Scientist: What is the target?

Colleague: A TfoX/Sxy family protein from Pseudomonadota, possibly just one domain of it. The binder is a nanobody. The structures are modelled, and every effect on binding comes from a computer's assessment of those models, with nothing measured.

Scientist: Here are the sequences, each numbered straight along its chain, without antibody numbering.

Target: MRSALASRKGIVEKKMFGGYCWMLNGNMLCGVEVGRFMFRVGPTLEPAALARPGASPMDITGRPMRGFVWVSAPNALGADLDRWIDLASEYVGALPSK

Starting nanobody: QVQLVESGGGLVQAGGSLRLSCAASGYTSSIHGMGWYRQAPGKERELVAGINDLFGRIYYADSVKGRFTISRDNAKNTVYLQMNSLKPEDTAVYYCAAQNYIDSFTEYWGQGTQVTVSS

Modelled complex:
């Protein structure tokens, strides 16, 4: 994740409890925990994101987390990782800077 | 703004137990994580335990697994750290922390509570 984001402007790494996240212009873009990545793709792009290999809905306390997807680590390597970052950046990059 | 008030620190003999509490007030609906850090004199602050609502998980530092338990009462916006089988190396100032992640990354910190474990 760090190397894939190194060339992108406006990225700040933050430590969460039990993982890391990356903020694009102050908005959460993506995160990592053991064995999987999280991407903030937004509600409009979420259905297309869930159709990709290794993607699954993000669900907290029985409610869907709108606009977020889990992606298994094997399905987010190399060029696949860049494609996931690009998809999330399309949504998050359009949000107001923080 | 979120304010955090810690309680429950003190002096205890090795092998003993303490329960720390941290009550959150203010605009708490934006909080996505709560937990505990500690800092011993001359050392860097380290994570002890945390609840991450975004990942739906509870995390512990390796040094406290099996001895410490974090829990939360959502109705009271309060997180607890039950510390059992305390060792002198657990001596530190314990800080409650709260984080939001989604539309800003903001950390809120308590003033800290001293835990001292004597041999």
């Amino acid at each position: 994740m760090r190397s894939a984001l190194a060339s992108r402007k406006g990225i700040v790494e933050k430590k969460m409890f039990g993982g890391y996240c990356w903020m694009l212009n102050g908005n959460m873009l993506c995160g990592v925990e053991v064995g999987r990545f999280m991407f903030r793709v937004g509600p409009t792009l979420e259905p297309a994101a869930l159709a990709r290999p290794g993607a699954s809905p993000m669900d907290i306390t029985g409610r869907p987390m709108r606009g977020f997807v889990w992606v298994s680590a094997p399905n987010a390597l190399g060029a696949d990782l860049d494609r996931w970052i690009d998809l999330a950046s399309e949504y998050v990059g359009a949000l107001p800077s923080k | 703004q979120v304010q955090l008030v810690e309680s429950g620190g003190g002096l205890v003999q090795a092998g003993g137990s303490l329960r720390l509490s941290c009550a959150a007030s203010g605009y708490t609906s934006s909080i996505h994580g709560m937990g505990w850090y500690r800092q011993a004199p001359g050392k860097e602050r380290e994570l002890v335990a945390g609840i991450n609502d975004l990942f739906g998980r509870i995390y512990y530092a390796d040094s406290v697994k099996g001895r410490f338990t974090i829990s939360r009462d959502n109705a009271k916006n309060t997180v607890y750290l039950q510390m059992n089988s305390l060792k002198p190396e657990d001596t530190a100032v314990y800080y409650c922390a709260a984080q939001n992640y989604i539309d800003s990354f903001t950390e809120y910190w308590g003033q800290g509570t001293q835990v001292t474990v004597s041999s």

What does the site look like?

Colleague: It is mostly strands, rich in methionines and aromatics, with charged residues such as K14, E33 and R40. The target's loop residue F17 meets the binder's Y37, L47, N52, Y59 and Q99. In CDR2, binder L54 and F55 cover hydrophobic surface, while CDR3 reaches target M28, R40 and the stretch around K14.

Scientist: How does the binder fare with G35Y in CDR1 and F105Y in CDR3?

Colleague: The calculation strongly disfavors the pair, and the variant has no reliable placement. Binder G35 only grazes target F17, while F105 lies against target K14, K15, C21 and M23. A ring replacing glycine may crowd F17, but this variant cannot separate the two mutations.

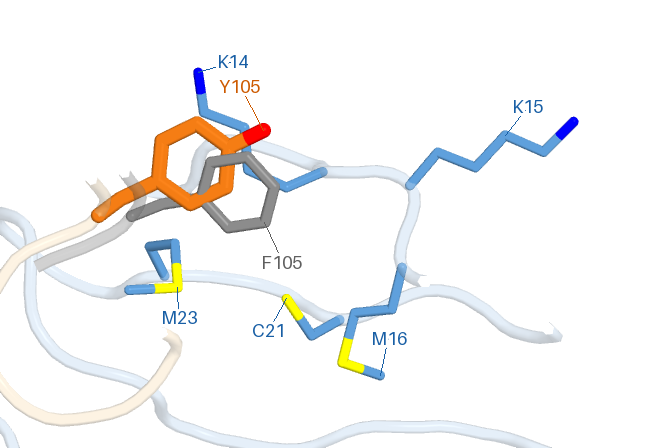
F105Y near target K14, K15, C21 and M23, with the variant overlaid on the earlier pose, the old side chain gray, the new one orange and target residues blue. These views use one predicted model apiece and draw its polar contacts as dashes; the text follows the consensus of the predictions, so the two can differ.

Scientist: What about Y101F with E107R, both in CDR3?

Colleague: They are predicted to be harmful. Binder Y101 rests on target M16 and M28, and E107 has no lasting contact. The variant loses a hydroxyl and reverses a charge, but its pose is too uncertain to show which matters.

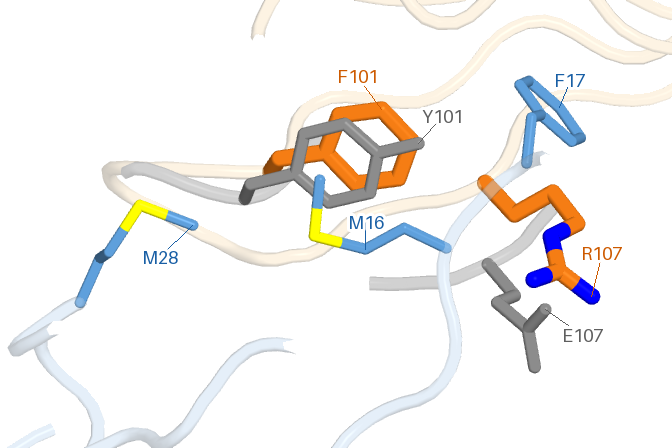
Y101F and E107R, shown with target M16, F17 and M28.

Scientist: And Y59L in CDR2, together with Y101Q?

Colleague: That is disfavored, again without a dependable pose. Binder Y59 lies on target F17 and G18 and hydrogen-bonds to E33, a bond leucine's side chain cannot make. Glutamine at 101 also offers the target's methionines less hydrophobic surface. Either loss could count.

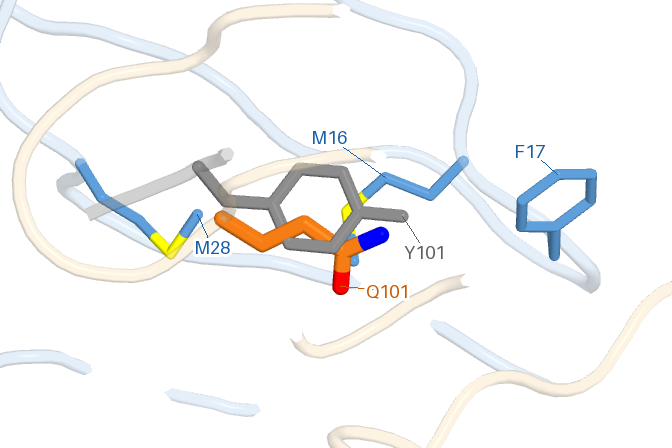
Y101Q beside target M16, F17 and M28.

Scientist: Suppose we take G33D in CDR1 and I51V in CDR2.

Colleague: The prediction is that they are harmful. Both original residues just brush target F17, and the variant finds no convincing position. A carboxylate beside that ring may be unwelcome, but such faint contacts explain little.

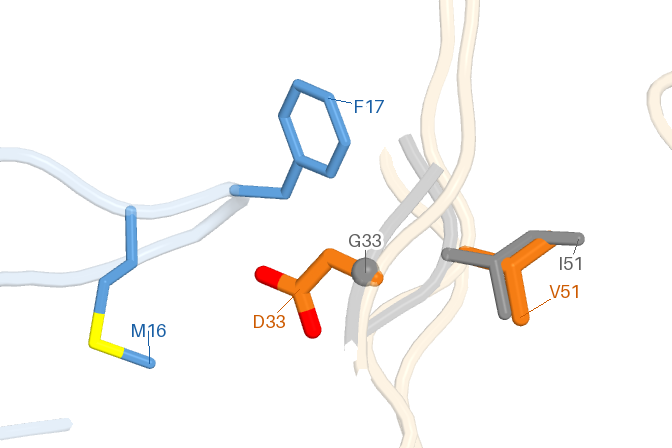
G33D and I51V near target M16 and F17.

Scientist: What happens with L54M in CDR2 and F105Y?

Colleague: The calculation favors them, and both carry forward into the best design so far. Binder L54 touches target M28, M38, M58 and M65. Methionine keeps those and adds M16 and F68, perhaps because its flexible chain fits an uneven hydrophobic surface. Y105 stays on target K14 and K15 and gains a hydrogen bond to the K15 backbone, though it leaves C21 and M23 in this model. The credit is shared, but G35Y now looks the likelier problem in the first variant.

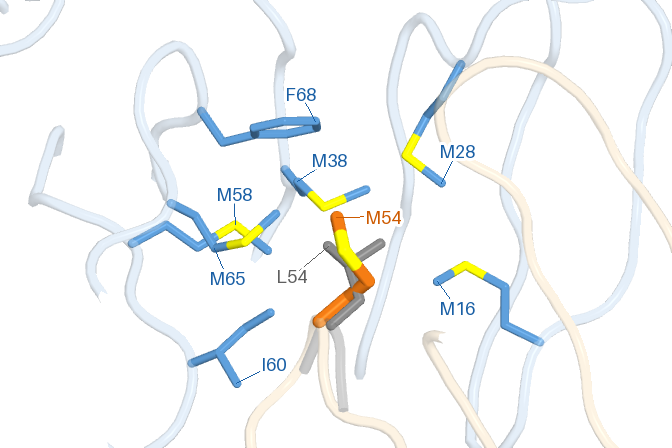
L54M among target M16, M28, M38, M58, M65 and F68.

Scientist: On that design, what do R57P in CDR2 and Y105L do?

Colleague: They are predicted to be very harmful, leaving no trustworthy pose. Binder R57 forms a salt bridge with target E33, although it also sits near the like-charged R36. Proline removes that charge and constrains the backbone, while leucine at 105 gives up the ring and the hydrogen bond to target K15.

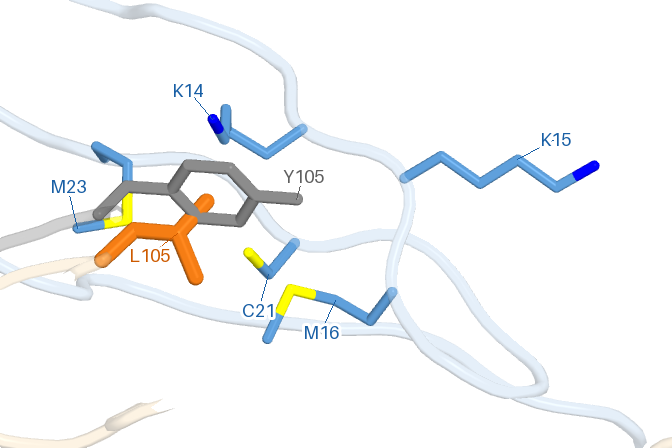
Y105L with target K14, K15, C21 and M23.

Scientist: And F55H alone, in CDR2?

Colleague: Strongly disfavored. Binder F55 nestles against target M16, G18, E33 and W70, with its backbone bonded to R36. Histidine yields no reliable pose. I infer that a smaller, more polar ring suits this largely hydrophobic spot poorly.

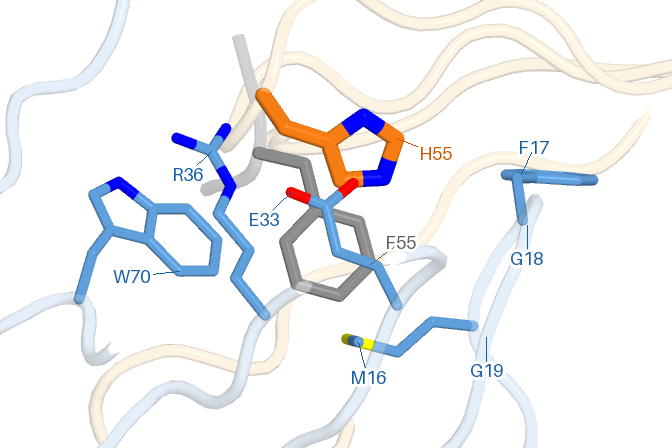
F55H near target M16, G18, E33, R36 and W70.

Scientist: What if it is F55Q, with R57H?

Colleague: The pair is predicted to be harmful. Of phenylalanine's partners, Q55 keeps only target E33, and H57 loses the salt bridge without finding a steady replacement. Binder Y59 also loses its packing on F17 and its bond to E33, so the disruption seems to spread along CDR2.

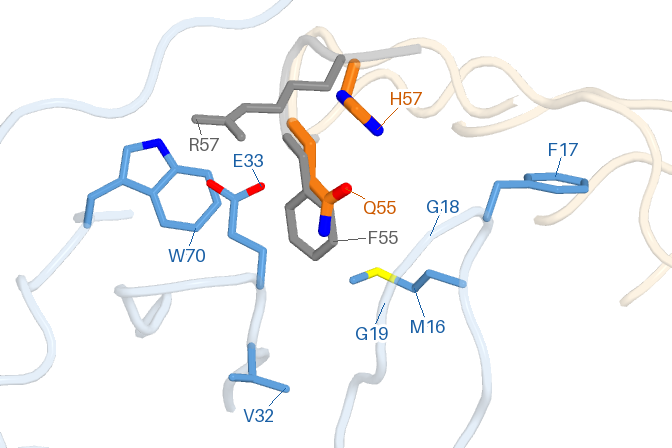
F55Q and R57H with target M16, F17, E33 and W70.

Scientist: How about D53M and R57K, both in CDR2?

Colleague: These are predicted to be helpful, and both join the best design so far. Lysine preserves the salt bridge to target E33 and remains near R36. Position 53 only skims target I60, before and after. Elsewhere, binder Y101 gains a hydrogen bond to the F17 backbone, while M54 loses M16. That new bond may contribute, but the mutated residues' own contacts don't explain the gain.

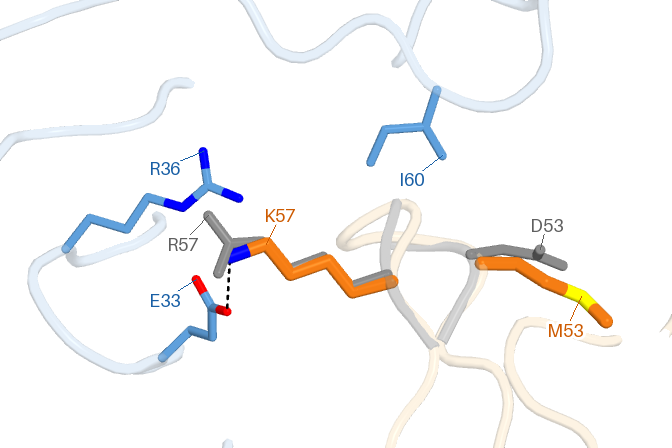
R57K and D53M with target E33, R36 and I60.

Scientist: Next, F55Y with D103Y in CDR3?

Colleague: The calculation disfavors this variant. Y55 touches more of the target, adding V32, M38 and M58 and bonding to the V32 backbone. But Y103 loses aspartate's salt bridge to target R40, keeping only its backbone bond to K98, and binder I102 loses its backbone pairing with M28. The CDR3 losses may outweigh the extra packing, so tyrosine at 55 remains an open question.

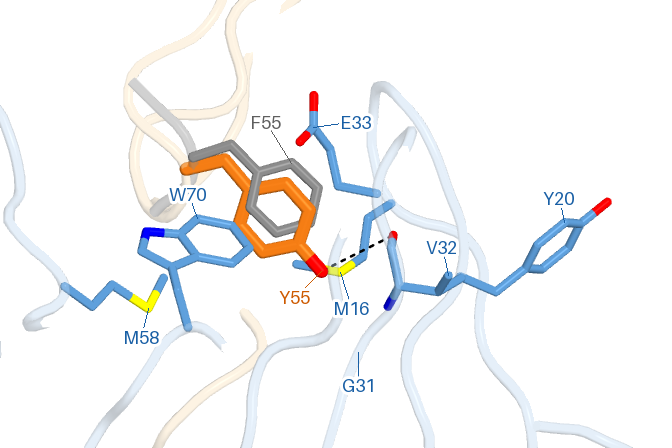
F55Y beside target M16, V32, E33, M58 and W70.

Scientist: What comes of G56V in CDR2 and I102D in CDR3?

Colleague: They are predicted to be severely harmful. Position 56 has no steady contact either way. Binder I102 packs against target F68, and its backbone bonds to M28 and R40, whereas aspartate merely grazes M28, M65 and F68. Binder D103 takes over the M28 bond but loses K98, M54 slips off M28 and F68, and H32 meets I60. Charge in a hydrophobic patch plausibly shifts the loop, though valine could also strain CDR2.

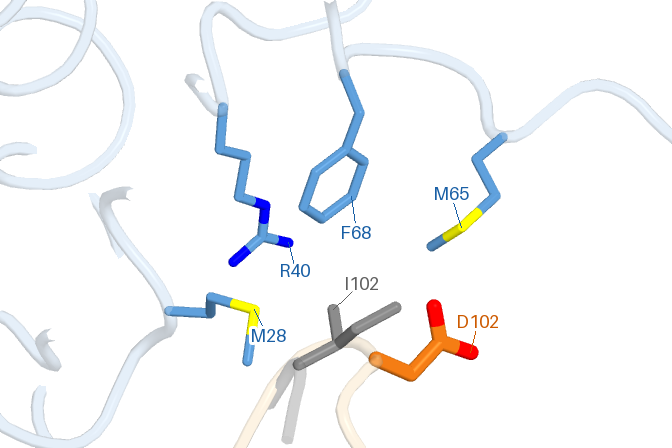
I102D near target M28, R40, M65 and F68.

Scientist: And H32E by itself, in CDR1?

Colleague: It is favored, and is kept in the best design so far. Neither histidine nor glutamate holds a steady contact with the target, so contacts don't account for it. A longer-range attraction to target R63 is conceivable, but only a guess.

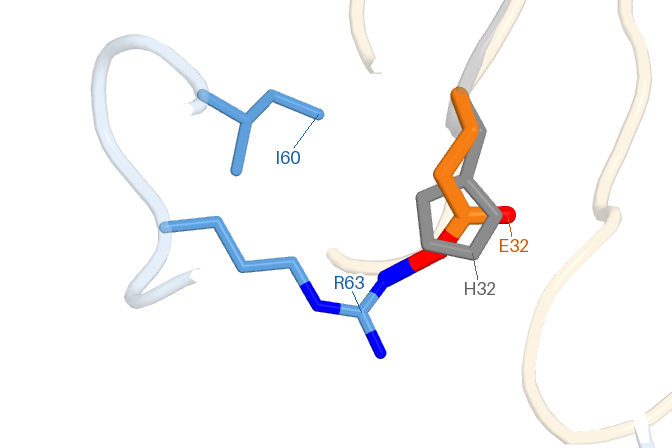
H32E with target I60 and R63.

Scientist: What about S30R in CDR1 with S104G in CDR3?

Colleague: They are predicted to be harmless but bring no real gain, so neither is kept. Position 30 stays without a stable partner. Binder S104 lightly touches target M23 and G26, and glycine makes a backbone hydrogen bond with G26. Meanwhile binder D103 loses its bond to K98, so the changes may cancel.

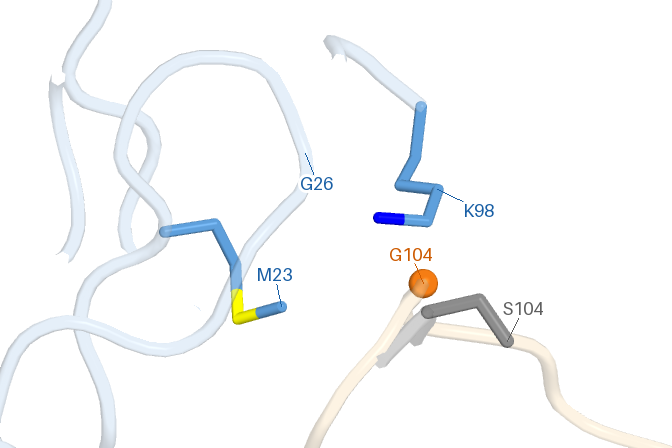
S104G near target M23, G26 and K98.

Scientist: What does Y105L do alone?

Colleague: The calculation strongly disfavors it. In the best design so far, binder Y105 covers target K14, K15, C21 and M23 and bonds to the K15 backbone. Leucine touches V12, K14 and M23, losing that bond and the K15 and C21 packing. Binder Y101 picks up K14, and D103 trades its backbone bond with K98 for a salt bridge, apparently without compensating. This mutation could also explain much of the earlier result with R57P.

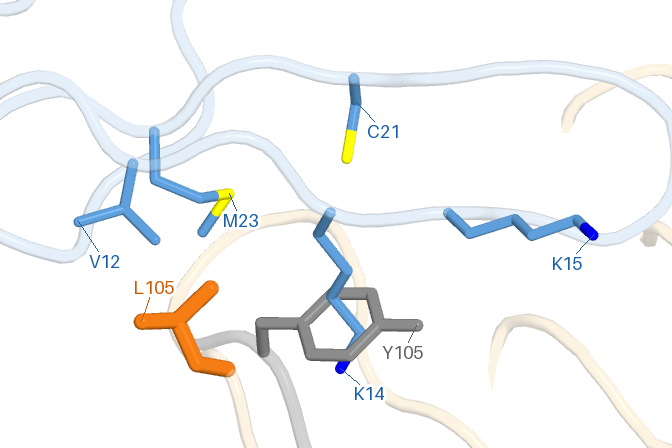
Y105L among target V12, K14, K15, C21 and M23.

Scientist: And M54Y?

Colleague: It is predicted to be very harmful, with no credible pose. Binder M54 sits among target M28, M38, M58, M65 and F68. Since leucine and methionine both fit there, a rigid, hydroxyl-bearing ring is probably too bulky or too polar.

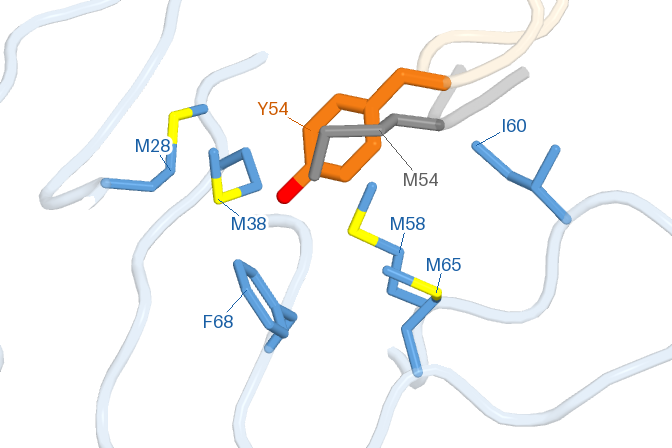
M54Y with target M28, M38, M58, M65 and F68.

Scientist: How does S29R in CDR1 come out?

Colleague: It is neutral in the calculation and is not kept. Serine and arginine both make only glancing contact with target R63, perhaps too little for the added positive charge to matter.

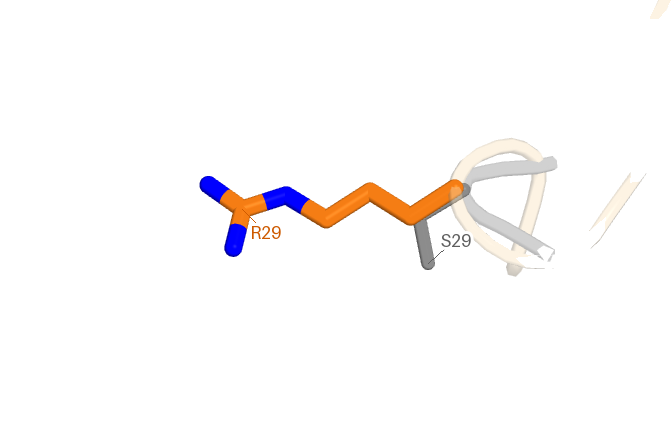
S29R, with no target residue near enough to be drawn.

Scientist: And Y101S combined with Y105W?

Colleague: That pair is heavily disfavored. Serine gives up binder Y101's packing on target M16 and M28 and its bond to the F17 backbone, leaving faint touches. W105 lies on target K14, M16 and C21, but loses K15 and M23. Binder Q99 now bonds to the K15 backbone and M54 regains M16, seemingly too little to offset the losses. Neither mutation can be blamed alone.

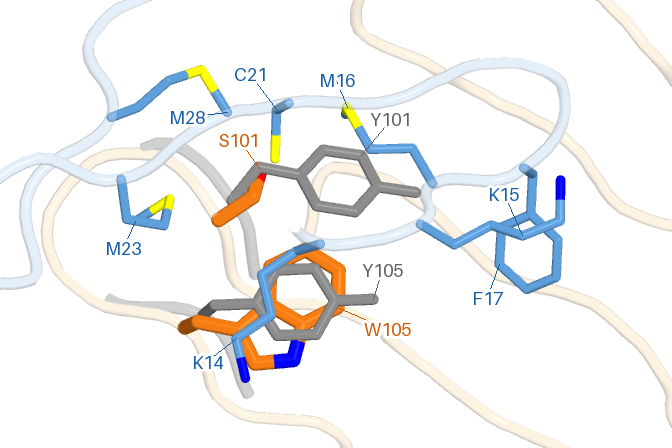
Y105W and Y101S with target K14, K15, M16, F17, C21, M23 and M28.

Scientist: Which design is best overall?

Colleague: The one carrying H32E, D53M, L54M, R57K and F105Y. The calculation favors it over the start by a wide margin, though its modelled interface is only moderately certain.

Final nanobody: QVQLVESGGGLVQAGGSLRLSCAASGYTSSIEGMGWYRQAPGKERELVAGINMMFGKIYYADSVKGRFTISRDNAKNTVYLQMNSLKPEDTAVYYCAAQNYIDSYTEYWGQGTQVTVSS

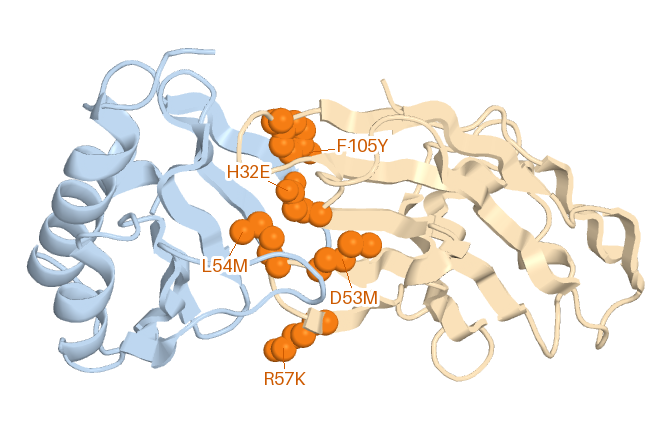
The final complex, with the target pale blue, the binder pale orange and side chains that differ from the start as orange spheres.

Scientist: So what does this target want from a binder?

Colleague: The predictions favor enclosing target F17 with binder Y37, L47, N52, Y59 and Q99. In CDR2, they favor a flexible hydrophobic residue at 54 for the methionine cluster, phenylalanine at 55 against M16 and W70, and a positive charge at 57 for E33. In CDR3, they favor tyrosines at 101 and 105, which both pack and bond to the target's backbone, a hydrophobic 102 against F68, and aspartate at 103 for R40. Glutamate at 32 is favored for unclear reasons.

The clearest things to avoid are tyrosine at 54, histidine at 55 and leucine at 105, each strongly disfavored alone. Paired mutations suggest, less firmly, avoiding bulk at 35, charge at 102, and loss of the tyrosine at 101 or of either salt bridge.